Interviewer: The target is an antitoxin Xre/MbcA/ParS-like toxin-binding domain-containing protein from Tolumonas, possibly a single domain of it: MKSLELRNYNKALQAATEFFEGDMETAELWMKEPASSLGGKCPVEMLSTEEGLHTVLEVISRMEDGSFQ

The starting binder is a nanobody, numbered sequentially rather than by an antibody scheme: QVQLVESGGGLVQAGGSLRLSCAASGSTLGIIEMGWYRQAPGKQRELVAAISRKGRTYYADSVKGRFTISRGNAKNTVYLQMNSLSVEDTAVYYCAALDPGSFSLDPLLSDYTYWGQGTQVTVSS

Predicted complex (target, then binder):
């Protein structure tokens, strides 16, 4: 695995774990499941690029804000 | 996988108050948002109030200042305090919840995943 992908994985997992209030098991499960916010891809599938990491982090931030406006 | 049970509905005189409760059970670890919808006879279901996992809230304009959504200590329970009720608030009130897989970056595309059976609120004049 390339060092970029490993770094991106660790960043996304840290952000997701914080979102799930320290529940890393739930965060890991979310990262491996298809998400509508990612067009049906899993978060882990996005992490080979910096753009994909940014999208995953944006999804986490938007979930914190809620689905409403 | 997730069951939502509403309680607290009933008959109340105009100007009165009610407090609705919604308890989520089952596979609740992934619920990221809960909300209250209502549907009056002959009308479309509308979002009344919602609360995100981090506590940010939403209210429809028709209820701002009168209704308050809050989360209980169990995190999978939400309440809707409804004050200054009028006959226009008469509806079936539904609890709903959103899982992270159904969340969308476009707010128009996010659909709540789980729904309760509803509780009737009737406001008499």

Where do they meet?

Designer: Every structure and binding effect here is computed, and none is measured. The site includes the target's helical residues F19, F20, W30, V59, R62 and M63, plus loops around its S36 and F68. The binder reaches it with all three CDR loops.

Interviewer: Is binding lower or higher after the binder replacement F103Q?

Designer: Far lower, the prediction says. In CDR3, F103 rests against target R62, M63 and S67 and forms a backbone hydrogen bond with target S37. The glutamine variant has no reliable pose. It could still offer that backbone bond, so losing the hydrophobic ring is the likely cause.

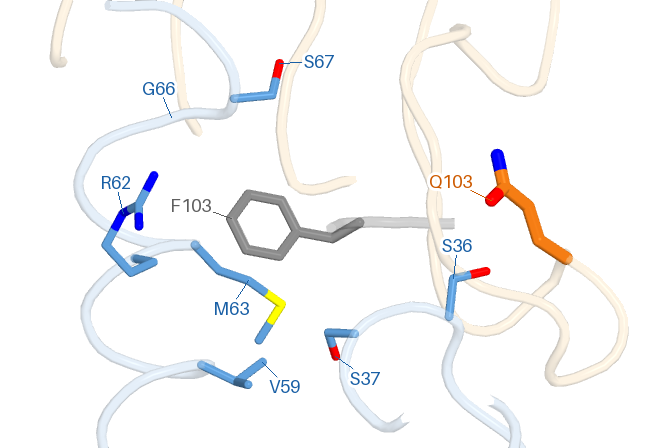
F103Q laid onto the earlier pose, with the old side chain gray, the new one orange and target residues, including R62, M63 and S67, blue. Throughout, dashed lines are the polar contacts of just the one model drawn; the text counts only contacts that most of the models share.

Interviewer: Do L29H, I32F and S110H together make the binder stickier?

Designer: No, it is predicted to be less sticky. In CDR1, H29 leans on target T26, which leucine only grazes, and F32 touches target F19 and M63 as isoleucine does. In CDR3, H110 gains a hydrogen bond to target S67. These contacts don't explain the decline, and no single replacement can be blamed.

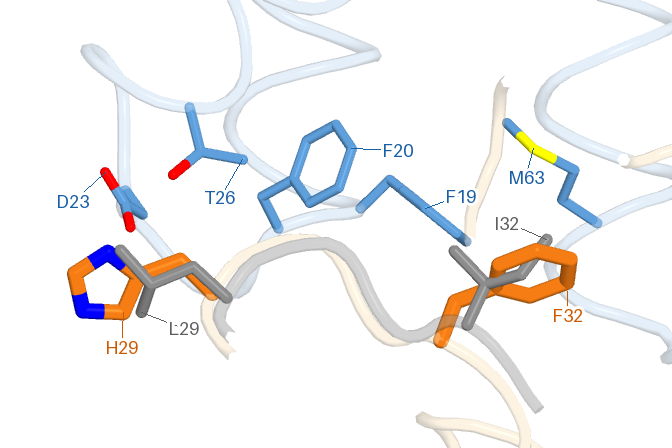
I32F and L29H beside target F19, T26 and M63.

Interviewer: How do L29M, Y58F and L105Y affect the bound state?

Designer: The modelled bound state is greatly destabilised. Originally, L29 skims the target, Y58 in CDR2 lies against target F68, and L105 in CDR3 meets target V59 and R62. No dependable pose emerges to show what the new side chains do.

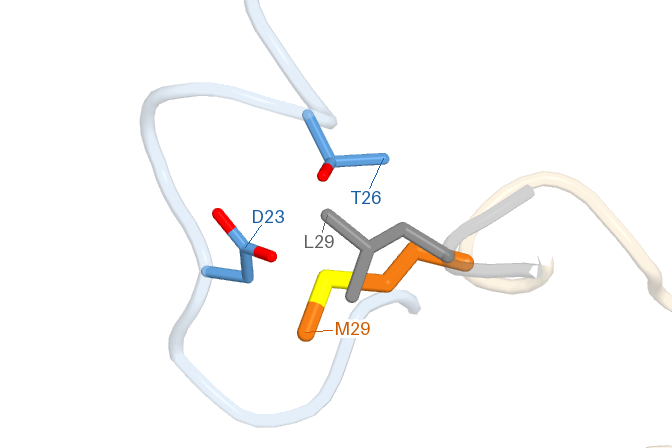
L29M laid onto the earlier pose near target D23 and T26.

Interviewer: Does binding rise or fall with I32V, Y58A and F103H?

Designer: Predicted binding falls sharply. The variant shortens the side chain facing target F19 and M63, removes a ring from target F68, and makes position 103 more polar. Lost hydrophobic contact is a plausible cause, but the pose is uncertain and the effects can't be separated.

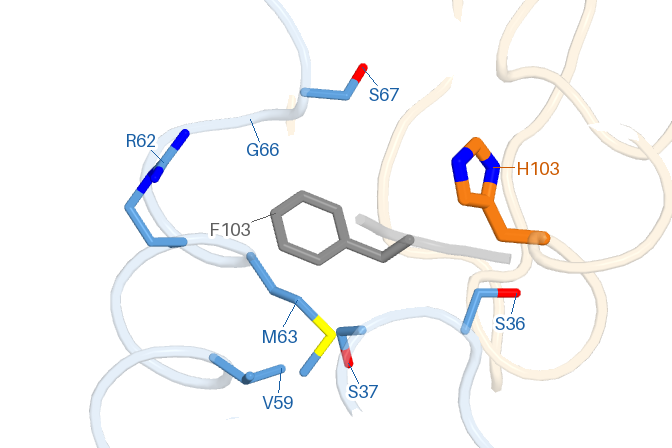
F103H laid onto the earlier pose near target R62, M63 and S67.

Interviewer: Does E33T make it stickier?

Designer: No, it is expected to be much less sticky. The binder's E33, in CDR1, hydrogen-bonds to both the backbone and side chain of target S67 and touches target F68. Threonine is shorter and uncharged, so it probably can't reproduce those bonds, and no convincing pose results.

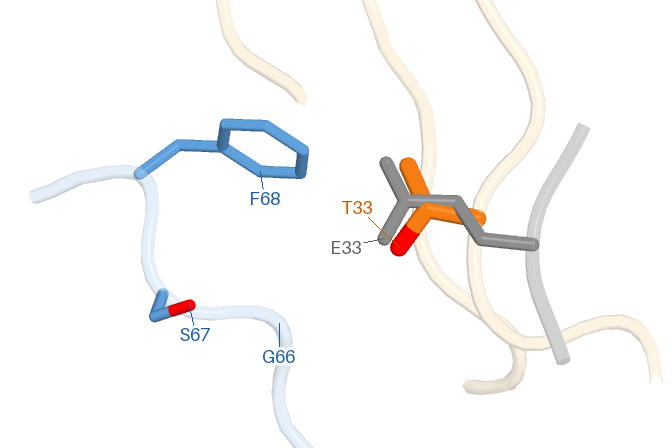
E33T beside target G66, S67 and F68.

Interviewer: What does L105Y alone do to the bound state?

Designer: It strongly destabilises the computed complex. L105 fits against target V59 and R62 while its backbone hydrogen-bonds to that arginine. Tyrosine may be too bulky here, though there is no trustworthy pose to check. This replacement could by itself account for the loss in the earlier variant containing it.

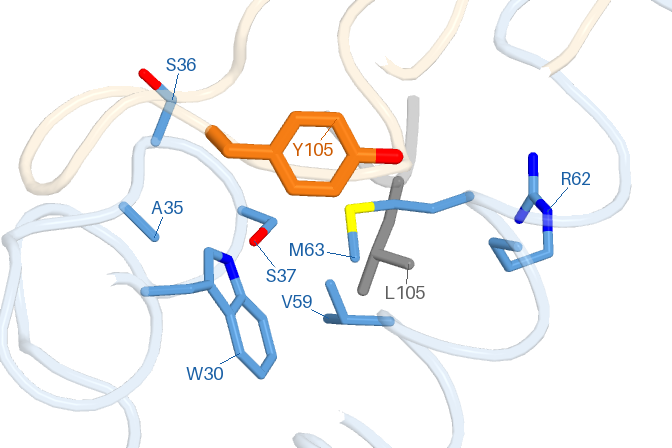
L105Y laid onto the earlier pose near target V59 and R62.

Interviewer: Is binding lower or higher after S52A?

Designer: Higher, by prediction. In CDR2, S52 hydrogen-bonds to the backbone of target E64 and touches target F68. Alanine gives up the bond and keeps the ring contact, which suggests that a small nonpolar group suits this spot better than a hydroxyl. This becomes the best design so far, and the next variant builds on it.

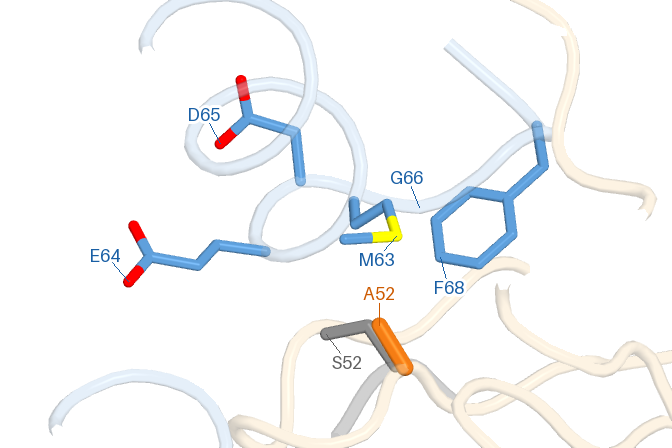
S52A beside target E64 and F68.

Interviewer: Does L105F make that design stickier?

Designer: No, far less sticky in the prediction. Leucine's fit against target V59 and R62 gives way to an uncertain pose. Since phenylalanine fares like tyrosine, the trouble seems to be the aromatic ring rather than the hydroxyl.

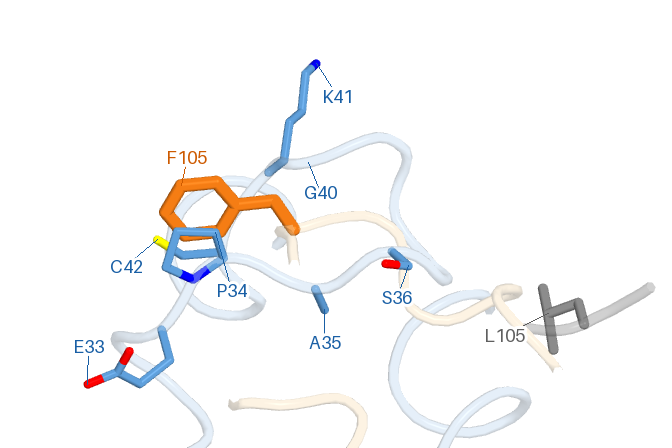
L105F laid onto the earlier pose, with target P34, A35 and S36.

Interviewer: How would you characterise the impact of Y58R on the bound state?

Designer: It is predicted to be heavily destabilised. Arginine still touches target F68, and the binder's E33 even gains contact with target G66, so the contacts alone don't explain it. Perhaps a flexible, charged chain covers the target's ring less well than tyrosine does.

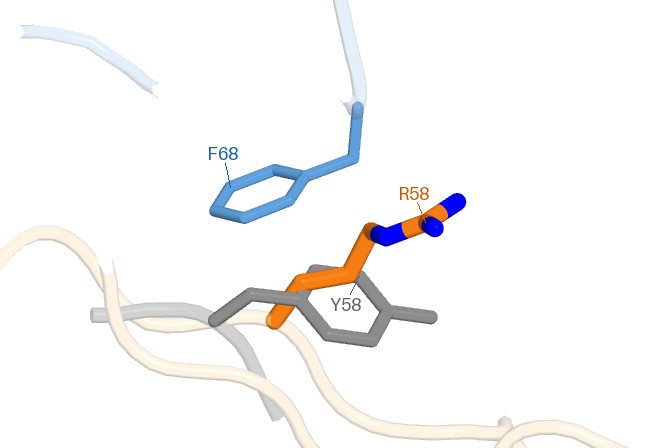
Y58R beside target F68.

Interviewer: Is binding weaker or stronger with A52D?

Designer: Computed binding is far weaker. A52 sits against target F68, and with aspartate the binder can't be placed reliably. Burying a charge beside that ring is probably costly, consistent with alanine outperforming serine.

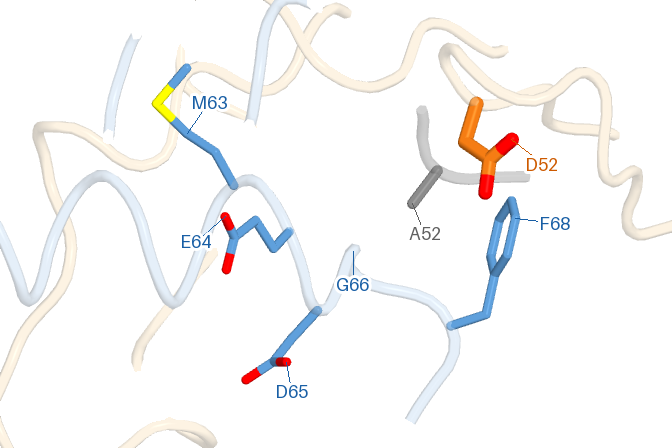
A52D beside target E64, D65 and F68.

Interviewer: Do A52M, Y58L and G101S make the binder stickier?

Designer: No, it is modelled as much less sticky. M52 and L58 both still touch target F68, but in CDR3, S101 loses glycine's backbone-to-backbone bond with target S36, while staying otherwise hydrogen-bonded to it. The binder's R56 trades its packing against target D65 and F68 for a bond to the latter's backbone, and its L47 meets that ring. The interface seems to shift, with no one replacement clearly responsible.

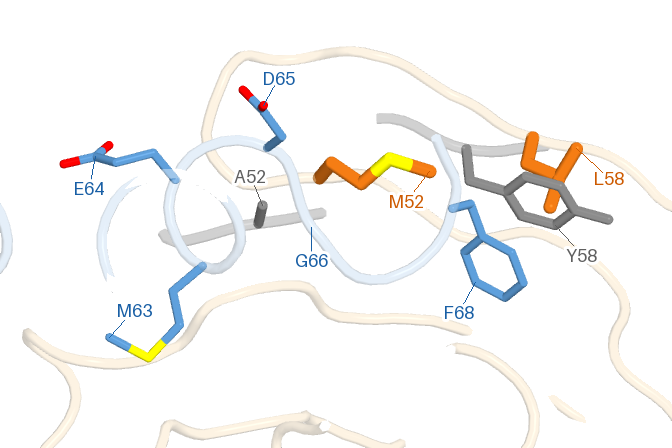
A52M and Y58L beside target D65 and F68.

Interviewer: What happens to the bound state with R53L, R56P and P100V?

Designer: The predicted bound state is stabilised. In CDR2, L53 stays against target F19 and F20, and touches target E21 without arginine's salt bridge. P56 keeps target D65 and F68 but lets go of Q69. In CDR3, V100 retains target F20 and W30 and adds M63.

The binder's framework K75 also loses its salt bridge to target E21, and its E33 loses packing against target S67. Better hydrophobic fit may outweigh these losses, though the credit belongs to the set. All three join S52A in the best design so far.

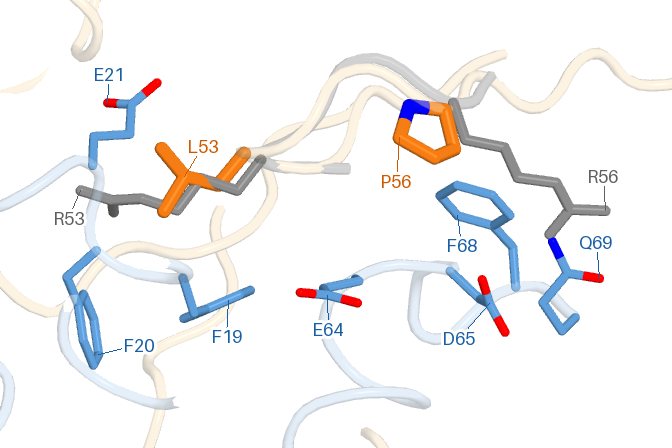
R56P and R53L beside target F19, F20, E21, D65 and F68.

Interviewer: Is binding lower or higher after F103I?

Designer: Predicted binding is much lower. Isoleucine keeps the backbone bond to target S37, adds one to S36 and still touches R62 and M63, but no longer reaches target S67. The binder's L105 also loses its hold on target R62. Hydrophobicity alone appears insufficient at 103, where phenylalanine's shape probably matters too.

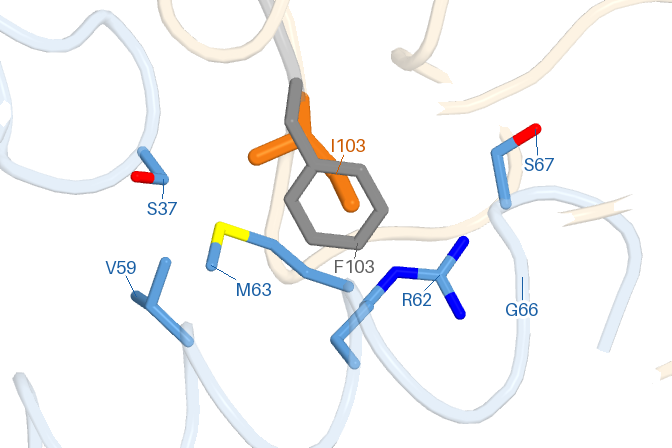
F103I beside target S37, R62, M63 and S67.

Interviewer: Does Y112Q make the binder stickier?

Designer: No, it is computed to be far less sticky. Y112, in CDR3, only brushes target S67, so direct contact doesn't explain why the variant lacks a credible pose. The tyrosine might support the loop's shape.

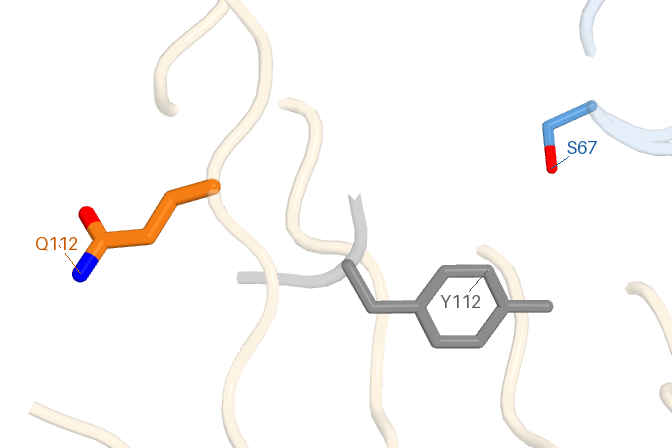
Y112Q laid onto the earlier pose near target S67.

Interviewer: How does L29S affect the bound state?

Designer: It stabilises the modelled complex. Leucine makes only glancing contact with target F20, D23 and T26, whereas serine settles against that threonine and hydrogen-bonds to it. A small polar side chain seems to suit this polar edge. L29S is carried into the best design so far.

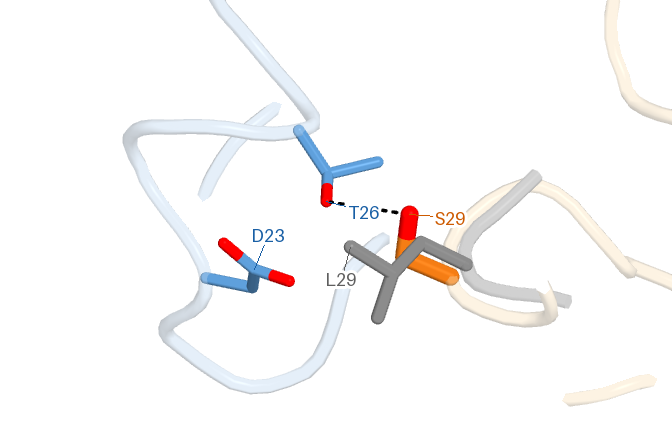
L29S beside target D23 and T26.

Interviewer: Does binding go down or up with L105P?

Designer: Neither; predicted binding is essentially the same. Proline loses contact with target V59 and the hydrogen bond to target R62, but still lies against that arginine and picks up target S37. A compact aliphatic residue is apparently tolerated where aromatic ones are not. L105 stays.

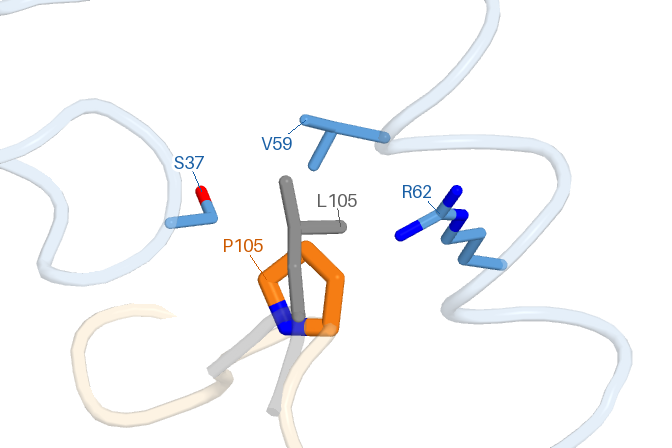
L105P beside target S37, V59 and R62.

Interviewer: Do E33I, K54L and P56F make it stickier?

Designer: No, it is expected to be far less sticky. The variant removes the groups through which the binder's E33 bonds to target S67 and its K54, in CDR2, bonds to the backbone of target E18. It also puts a large ring where P56 meets target D65 and F68. No pose is secure. The E33T result makes position 33 a suspect, without isolating it.

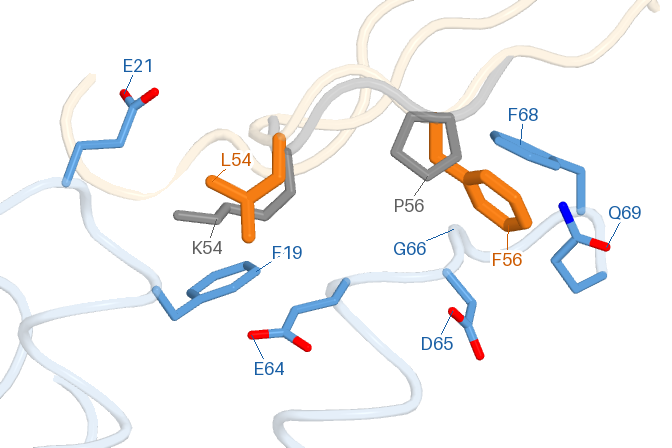
K54L and P56F laid onto the earlier pose near target F19, E64, D65 and F68.

Interviewer: Which design comes out best overall?

Designer: The one carrying L29S, S52A, R53L, R56P and P100V. It has a confidently modelled interface and is predicted to bind far better than the start: QVQLVESGGGLVQAGGSLRLSCAASGSTSGIIEMGWYRQAPGKQRELVAAIALKGPTYYADSVKGRFTISRGNAKNTVYLQMNSLSVEDTAVYYCAALDVGSFSLDPLLSDYTYWGQGTQVTVSS

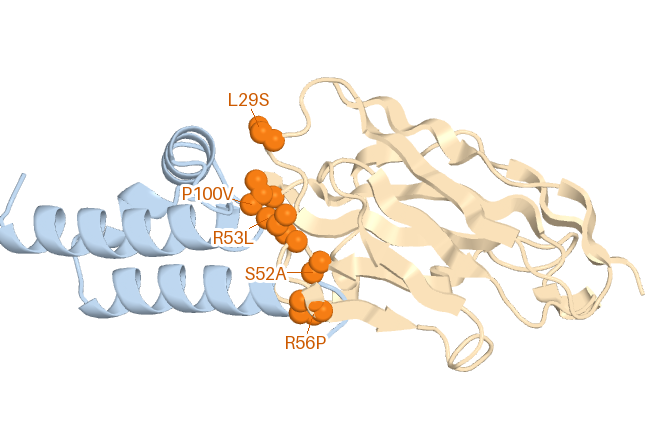
The whole final complex, with the target pale blue, the binder pale orange and side chains that differ from the start as orange spheres.

Interviewer: So what does this target want from a binder?

Designer: The predictions favor hydrophobic cover held in place by hydrogen bonds. In CDR3, they favor phenylalanine at 103 against target R62, M63 and S67, leucine or proline at 105, and tyrosine at 112, with the backbones of G101 and F103 bonding to target S36 and S37. Around target S67 and F68, they favor the binder's glutamate at 33, alanine at 52 and tyrosine at 58. The binder's I32, L53 and V100 cover the patch formed by target F19, F20, W30 and M63, though L53 and V100 are supported only as a set with P56. Serine at 29 suits target T26.

They argue against aromatic rings at 105, aspartate at 52, arginine at 58, giving up the glutamate at 33, and exchanging the phenylalanine at 103 for a polar or branched side chain.